# Reshaping a minibinder against a bacterial endonuclease-domain protein

The starting design is an 87-residue minibinder that rests two strands and their neighboring loops against a bacterial restriction endonuclease domain-containing protein. All structures and binding changes here are computed, and none has been checked by measurement.

Target sequence: MKFAHPSEKTFSEHLDLFDIEWIYEPVSFPLEWGSGSIKKMFTPDFYLPTLNLFVEITTMNQNLITKKRKKLKMARKLYPNLNFKLFNEEDFYNILSKNNSEIIQETIAS

Starting binder: MAELKLPLKSGKNLTLTLSGDKESDRGEAELNGKRLIAYRVPYPETAEGIKANLYLKEPSKKRWEPLNLTKEEAKKVDKAFEEYKNQ

Modelled complex:
Amino acid sequence: MKFAHPSEKTFSEHLDLFDIEWIYEPVSFPLEWGSGSIKKMFTPDFYLPTLNLFVEITTMNQNLITKKRKKLKMARKLYPNLNFKLFNEEDFYNILSKNNSEIIQETIAS
Amino acid sequence: MAELKLPLKSGKNLTLTLSGDKESDRGEAELNGKRLIAYRVPYPETAEGIKANLYLKEPSKKRWEPLNLTKEEAKKVDKAFEEYKNQ
């Protein structure tokens, strides 16, 4: 099984449709250290090389959204030169399906 | 155009060729005679969990695979990309 969740598979299919290259679970970022070890890691779902963007996909589950927002906040603070975005499947699909590559670039820049 | 030839501690030989957009982290690679596409992936300066800063793929396939590099090997790869950007 290539993906941990069906929404990740669907997201990858949308990326393929728009000819956007993607790398699944590209790297893990330490978020918290203690006693000479790493206590918390964050592994984004995708890296999109042509957009220089790490993407985390979320569902409608509010508890998971809150947990993922906390991880992204920590990651953005610790790695300010990297671009991290949290998308639900429908939001990113809507952006891609409207064929607005400029909107994708503006989303990265914001 | 830039080229890095890097014998790896794994016993494999990497050739990395950079010829495209200088702002791109994309290159062409050869690993033990096999032609591949390469991307350099950003990594945190202090990451313990990074598998590699270089991902490789066969042109006909969708799956990217990390190339496990020592820190010294990863530095040489980074240097090649940075020098190419400055040409």
């Amino acid at each position: 099984m290539k993906f941990a969740h069906p929404s990740e598979k669907t997201f990858s299919e949308h990326l393929d449709l728009f000819d956007i290259e993607w790398i699944y679970e590209p790297v893990s970022f330490p978020l918290e250290w203690g006693s000479g070890s790493i206590k918390k890691m964050f592994t984004p779902d995708f890296y999109l090389p042509t957009l220089n963007l790490f993407v985390e996909i979320t569902t409608m589950n509010q508890n998971l959204i809150t947990k993922k927002r906390k991880k992204l906040k920590m990651a953005r603070k610790l790695y300010p030169n990297l671009n991290f975005k949290l998308f639900n499947e429908e939001d990113f699909y809507n952006i891609l399906s409207k064929n607005n590559s400029e909107i994708i670039q503006e989303t990265i820049a914001s | 155009m830039a080229e890095l030839k890097l014998p790896l501690k794994s016993g494999k030989n990497l050739t990395l060729t950079l010829s495209g957009d200088k702002e791109s982290d994309r290159g062409e690679a050869e690993l033990n005679g096999k032609r591949l596409i390469a991307y350099r992936v950003p990594y945190p300066e202090t990451a313990e969990g990074i598998k590699a800063n270089l991902y490789l793929k066969e042109p006909s396939k969708k799956r990217w695979e990390p190339l496990n590099l020592t820190k010294e090997e990863a530095k040489k790869v980074d240097k090649a990309f940075e020098e190419y950007k400055n040409q």

One binder loop covers a largely hydrophobic surface. Its V41 and P42 lie against target Y47 and F54, P44 meets target F29 and Y79, and E48 reaches target I38. From the strands, binder Y39 touches target P49 and hydrogen-bonds to target E21, while binder Y55 covers target I23 and P26. In another binder loop, W64 leans on target I23 and K62 forms a salt bridge with target D16. This design is our first lead.

## Design 1: I50→W + Y55→L

Once I50→W + Y55→L is introduced, the binder is predicted to hold the target more loosely. Binder I50 has no lasting contact, but Y55 covers target I23 and hydrogen-bonds to the backbone of target P26. Leucine lacks both ring and hydroxyl, which may matter, though the bulky tryptophan could also be responsible. The variant cannot be placed reliably, and the starting design stays.

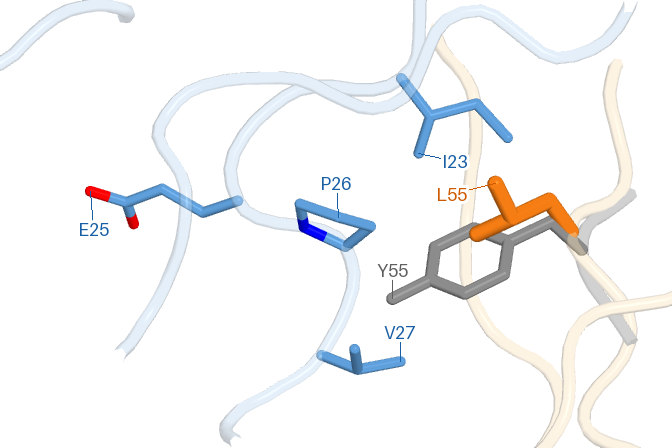
Y55→L laid onto the earlier pose, with the old side chain gray, the new one orange, and target I23, E25, P26 and V27 blue. Each close-up shows one of several predicted models, with close polar atoms joined by dashes; a bond that most other predictions lack is treated as absent in the text.

## Design 2: Y39→I + K62→R

For Y39→I + K62→R, predicted binding is higher. Binder I39 keeps the contact with target P49 but lets go of target E21. Binder R62 forms salt bridges with both target D16 and D19 and hydrogen-bonds to the backbone of target I20. Arginine's broad, charged tip plausibly suits this acidic patch, although either swap could supply the gain. Both carry forward into the current lead.

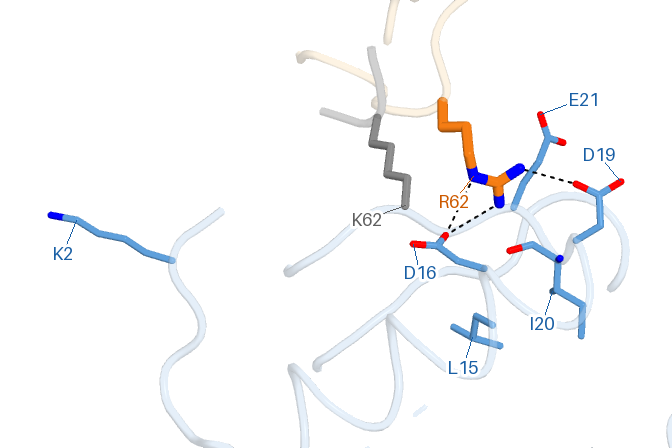
K62→R beside target K2, L15, D16, D19, I20 and E21.

## Design 3: I39→V + Y55→I

In the predictions, I39→V + Y55→I appears to compromise binding severely. In the lead, binder I39 rests on target P49, and binder Y55 on target I23 and P26. Both replacements are smaller and may leave gaps over these nonpolar residues, but there is no trustworthy pose to confirm it. The lead stands.

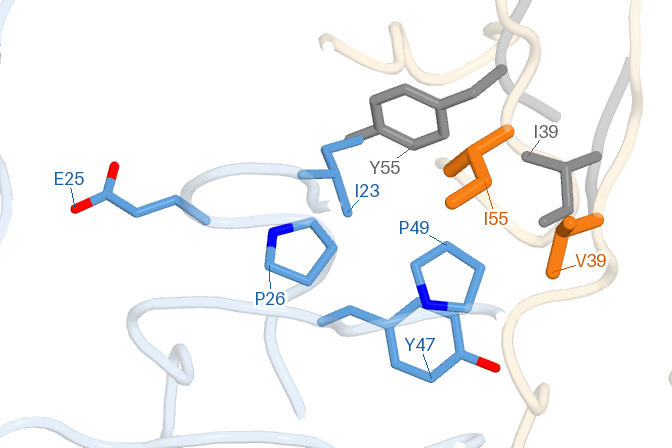
I39→V + Y55→I near target I23, E25, P26, Y47 and P49.

## Design 4: V41→R + R63→E

Consider V41→R + R63→E, which is expected to worsen binding greatly. Binder V41 sits among target P26, Y47 and F54, probably a poor home for a long, charged arginine. Binder R63 only grazes target M1, but glutamate there would bring negative charge near an acidic stretch of the target. No dependable pose emerges, and both swaps are dropped.

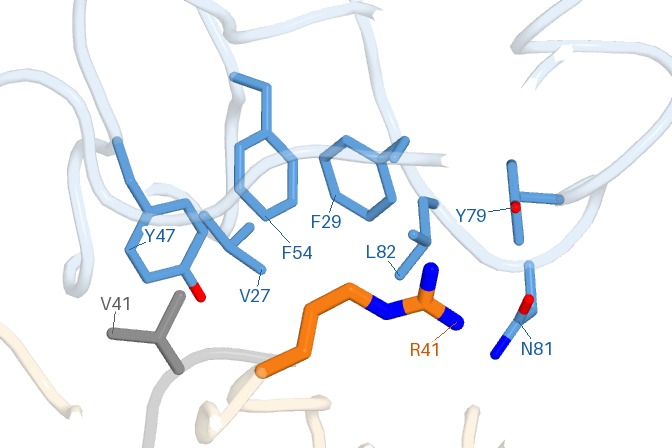
V41→R with nearby target residues including V27, F29, Y47 and F54.

## Design 5: W64→Y

If W64→Y is made, predicted binding is comparable to the current lead's. Tyrosine preserves the packing against target E21 and I23 and adds a hydrogen bond to that glutamate, while binder R63 picks up target W22. The smaller ring seems an adequate substitute, but the additions bring no clear benefit, so the lead keeps W64.

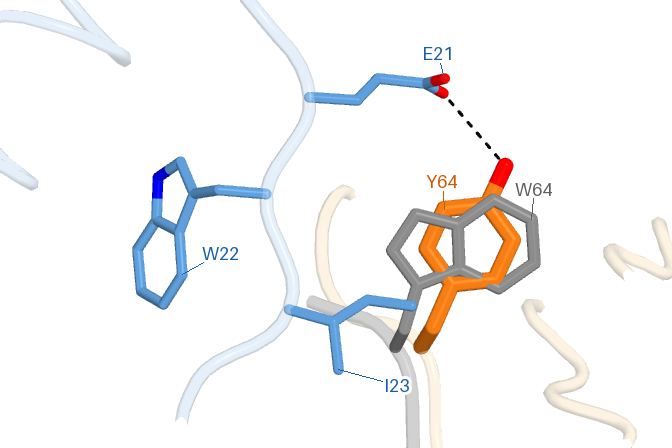
W64→Y beside target E21, W22 and I23.

## Design 6: V41→P + Y43→H

Relative to the current lead, V41→P + Y43→H is predicted to favor complex formation. Binder P41 retains target Y47 and trades target P26 and F54 for I23, while binder position 43 loses its contact with target V27. Farther away, binder R62 settles against target I20 and E21 and pairs its backbone with that of target W22, though binder Y55 leaves target P26.

Proline may stiffen the loop in a shape that seats the whole binder better, but its effect is not separated from histidine's. Both swaps join the lead.

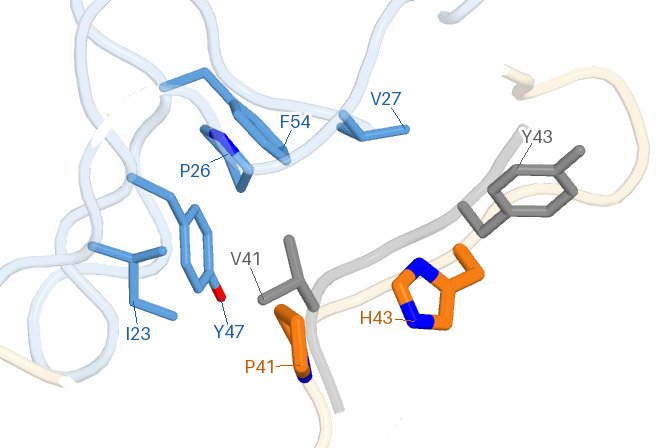
V41→P + Y43→H with target I23, P26, V27, Y47 and F54.

## Design 7: W64→K

With W64→K in place, the binder is predicted to grip far more loosely. In the current lead, W64 lies against target E21 and I23, hydrogen-bonds to the former, and pairs backbones with target W22. Lysine could in principle complement the glutamate, yet the variant has no reliable pose. Charge seems a poor replacement for a broad ring here, and the swap is discarded.

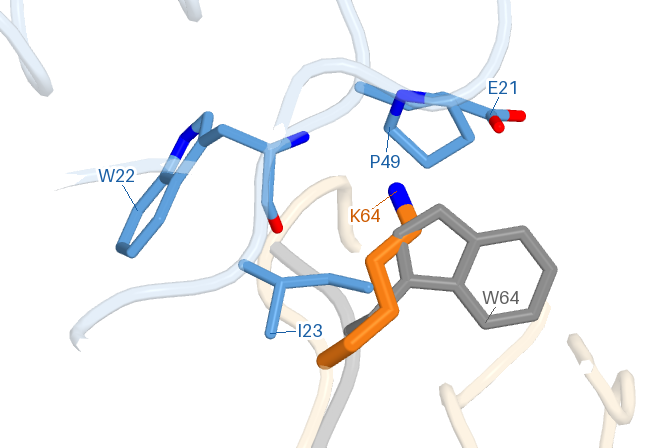
W64→K near target E21, W22, I23 and P49.

## Design 8: R26→M + Y55→F

For R26→M + Y55→F, computed binding is lower. Methionine removes the salt bridge from binder R26 to target E21. Binder F55 still covers target I23 and also reaches target P26, but binder P41, R62 and W64 each lose some packing. The missing charge pair is a plausible cause, though the missing hydroxyl cannot be excluded. Neither swap is kept.

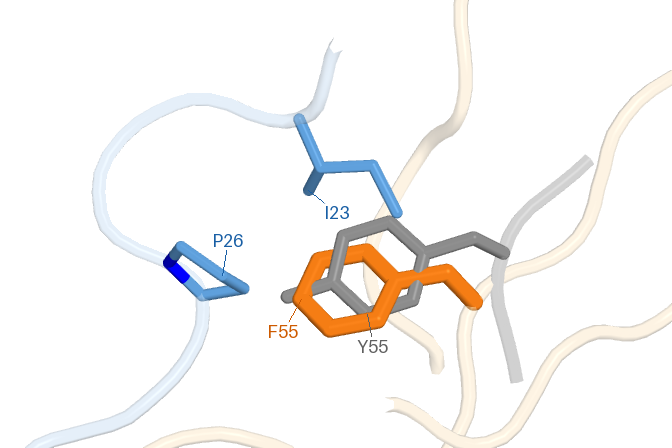
Y55→F against target I23 and P26.

## Design 9: K51→W + R63→V

As modelled, K51→W + R63→V appears to weaken binding. Binder position 51 loses its backbone hydrogen bond with target P26, and position 63 keeps target W22 but leaves target M1. The whole binder shifts, making new contacts around target Y47 and P49 while breaking the salt bridge from binder R26 to target E21. Tryptophan may not fit the loop's earlier position. The lead is unchanged.

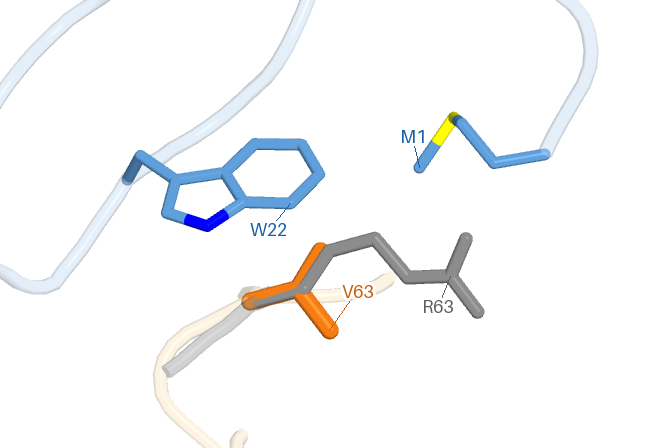
R63→V beside target M1 and W22.

## Design 10: P44→I + T46→V

Take P44→I + T46→V, which tends to leave predicted binding alone. Binder I44 reaches target L82 as well as F29, and binder V46 turns a glancing touch on target Y79 into steady packing. However, binder P41 comes away from target I23 and Y47. Gains along the loop may cancel losses at its start, and the lead stays.

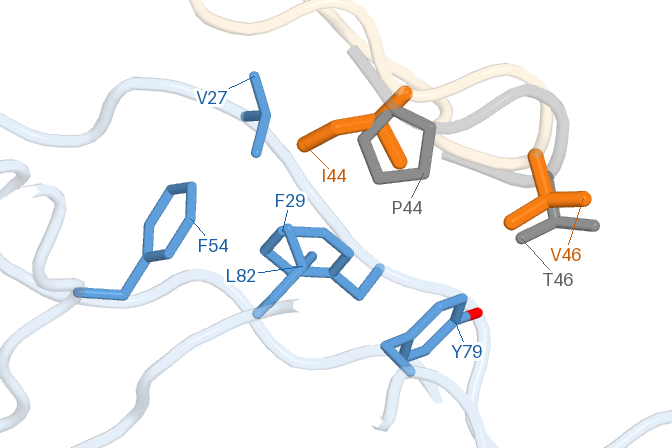
P44→I + T46→V with target V27, F29, F54, Y79 and L82.

## Design 11: P42→T + K57→A

If P42→T + K57→A is made, binding is expected to be much poorer. In the lead, binder P42 nestles against target Y47 and F54, and binder K57 lies along target E21. Threonine brings polarity and flexibility to an aromatic patch, while alanine removes a positive charge beside an acid. Either could explain why no convincing pose is found, and both are set aside.

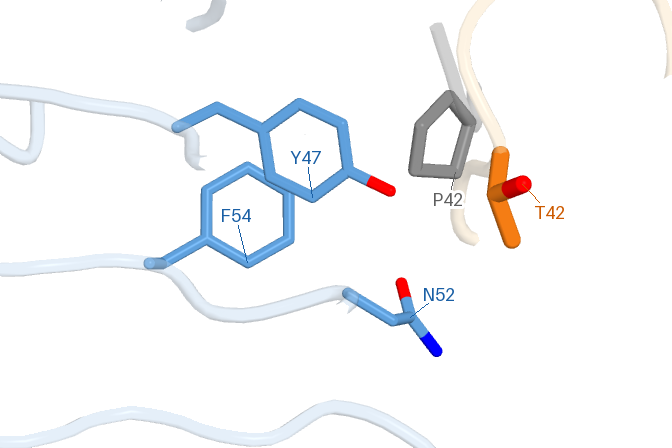
P42→T near target Y47, N52 and F54.

## Design 12: P44→F

Against the current lead, P44→F seems to leave predicted complex formation unaffected. Where proline touches target F29, phenylalanine also spreads over target V27, F54 and L82. Meanwhile, binder P41 loses target I23 and Y47, and binder P42 loses target F54. As with isoleucine, a larger residue here appears to gain at its neighbors' expense. P44 remains.

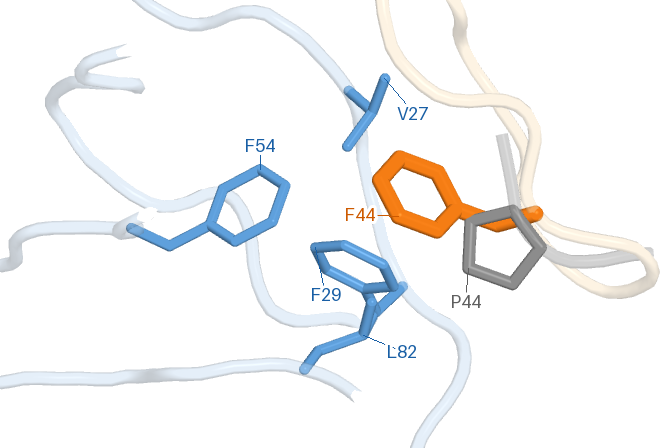
P44→F among target V27, F29, F54 and L82.

## Design 13: W64→Y

Once W64→Y is applied to the current lead, the binder is predicted to bind more tightly. Tyrosine keeps tryptophan's contacts with target E21, W22 and I23 and adds target P49. Binder P41 and Y55 both gain target P26, and binder G49 forms a backbone hydrogen bond with target S28.

The same swap is neutral in design 5, before V41→P + Y43→H, which suggests that the altered loop lets the smaller ring seat more snugly. Y64 carries forward.

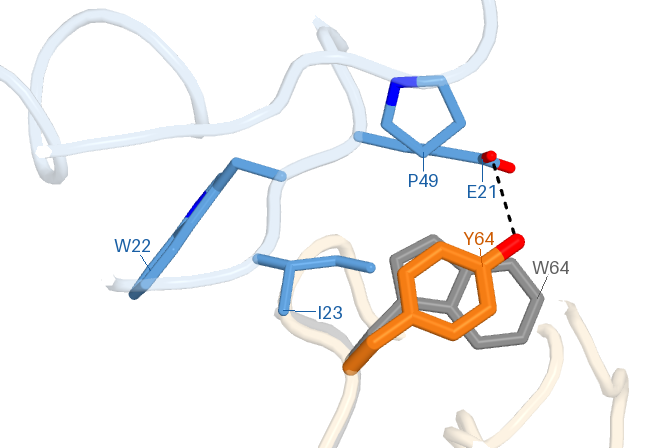
W64→Y with target E21, W22, I23 and P49.

## Design 14: E48→Y + G49→H

For E48→Y + G49→H, modelled binding holds steady. Binder Y48 extends beyond target I38 to target P30 and M41, and binder H49 preserves the backbone bond with target S28. The contacts do not explain why the extra packing earns nothing. The lead keeps E48 and G49.

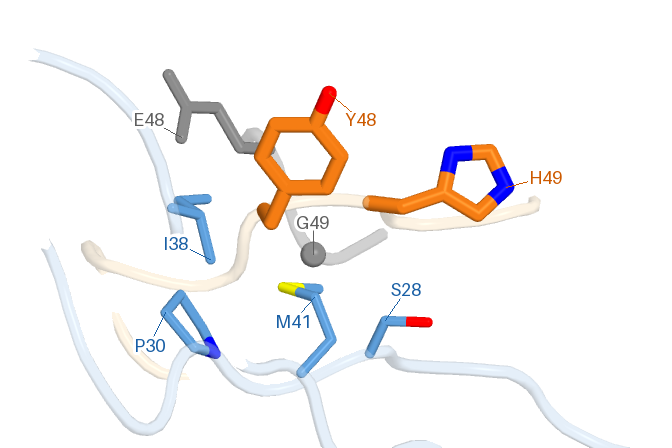
E48→Y + G49→H beside target S28, P30, I38 and M41.

## Design 15: P41→V + Y64→T

By computation, P41→V + Y64→T appears to undermine binding badly. Binder V41 touches target Y47 and F54 but gives up target I23, P26 and V27. Binder T64 holds on to target W22 and I23 while losing target E21 and P49. The backbone bonds from binder G49 and K51 also vanish, suggesting that their loop has lifted. The lead stands.

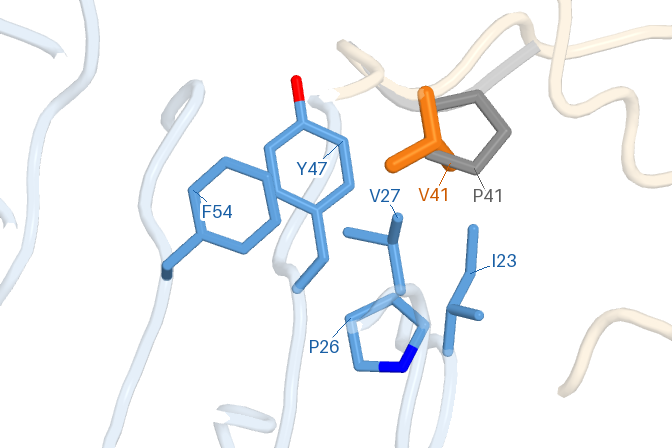
P41→V with target I23, P26, V27, Y47 and F54.

## Design 16: R63→A

Consider R63→A, which is predicted to make little difference to binding. Alanine loses the contact with target M1 but still meets target W22. Most of arginine's long side chain therefore seems dispensable here, which also points toward K51→W as the likelier problem in design 9. The lead retains R63.

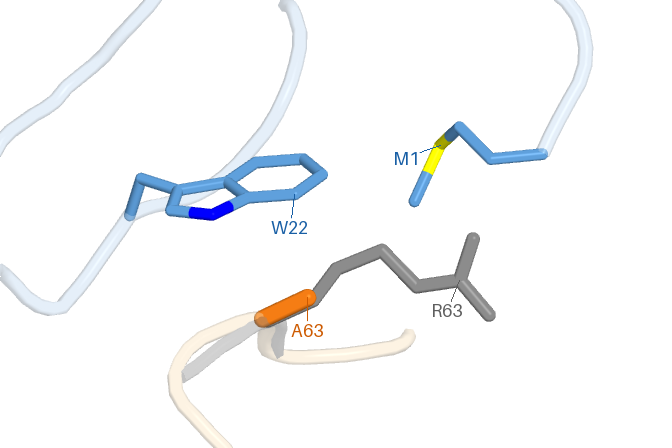
R63→A beside target M1 and W22.

## Design 17: P41→V + R62→K

If P41→V + R62→K is made, predicted binding is far poorer. Valine again leaves target I23, P26 and V27, and binder G49 again loses its bond to target S28. Binder R62 lies along target D16, D19, I20 and E21, whereas lysine finds no stable partner. A new salt bridge from binder R63 to target D16 apparently cannot compensate. Neither swap is kept.

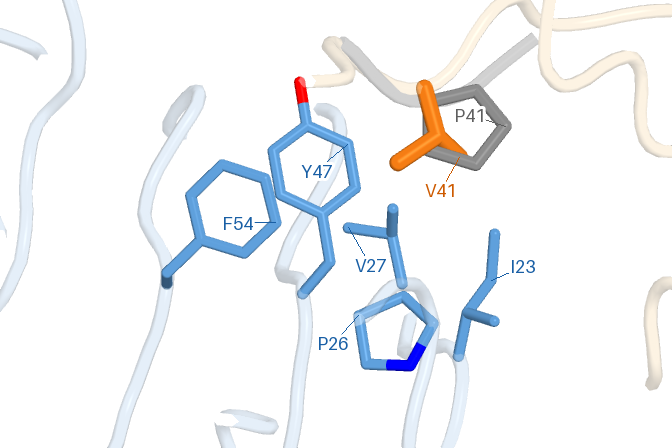
P41→V near target I23, P26, V27, Y47 and F54.

## Design 18: I39→Y + R62→H

Relative to the current lead, I39→Y + R62→H is predicted to disfavor complex formation. Binder Y39 keeps target I23 and P49 and adds packing and a hydrogen bond with target Y47. Binder H62 loses target E21 and replaces the salt bridge to target D19 with a hydrogen bond. Mostly neutral histidine probably suits this acidic patch less well, though tyrosine's bulk may contribute. The lead is unchanged.

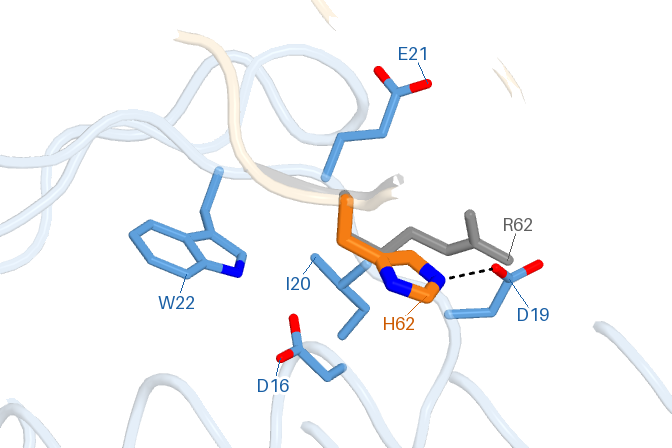
R62→H with target D16, D19, I20, E21 and W22.

## The resulting binder

The best overall is design 13, which carries Y39→I + V41→P + Y43→H + K62→R + W64→Y. Its interface is confidently modelled, and its predicted binding is far better than the starting design's.

Final binder: MAELKLPLKSGKNLTLTLSGDKESDRGEAELNGKRLIAIRPPHPETAEGIKANLYLKEPSKRRYEPLNLTKEEAKKVDKAFEEYKNQ

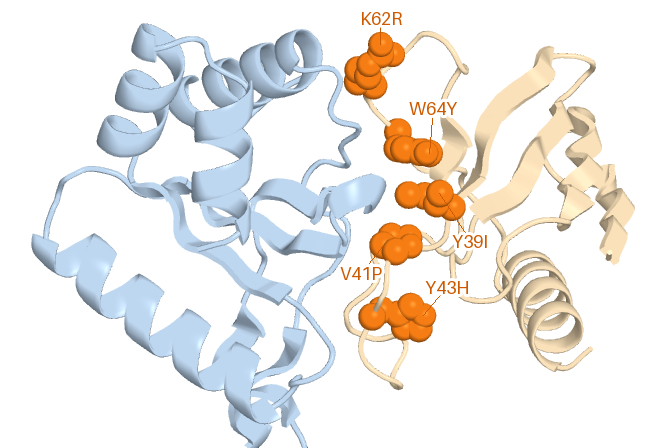
The whole final complex, with the target pale blue, the binder pale orange, and side chains that differ from the start as orange spheres.

## What this target wants

Along the target's acidic stretch of D16, D19 and E21, the predictions favor positive charge: arginine at binder position 62, supported by binder R26 and K57. Next door, binder position 64 does best with an aromatic ring over target E21 and I23, preferably tyrosine once binder P41 and H43 are present. That preference rests on single swaps, while most others are inferred from pairs.

Over target I23, P26, Y47, P49 and F54, the predictions favor close nonpolar packing from binder I39, the rigid P41 and P42, and the ring of Y55. They also favor a loop shape that lets binder G49 and K51 hydrogen-bond to the target backbone.

The changes to avoid, on this evidence, are putting charge or polarity in place of the proline pair, removing the rings at binder positions 55 and 64, and giving up the salt bridges. Extra bulk at binder positions 44, 48 and 49 brings no predicted gain, so an added contact is worth judging by what happens to the rest of the interface.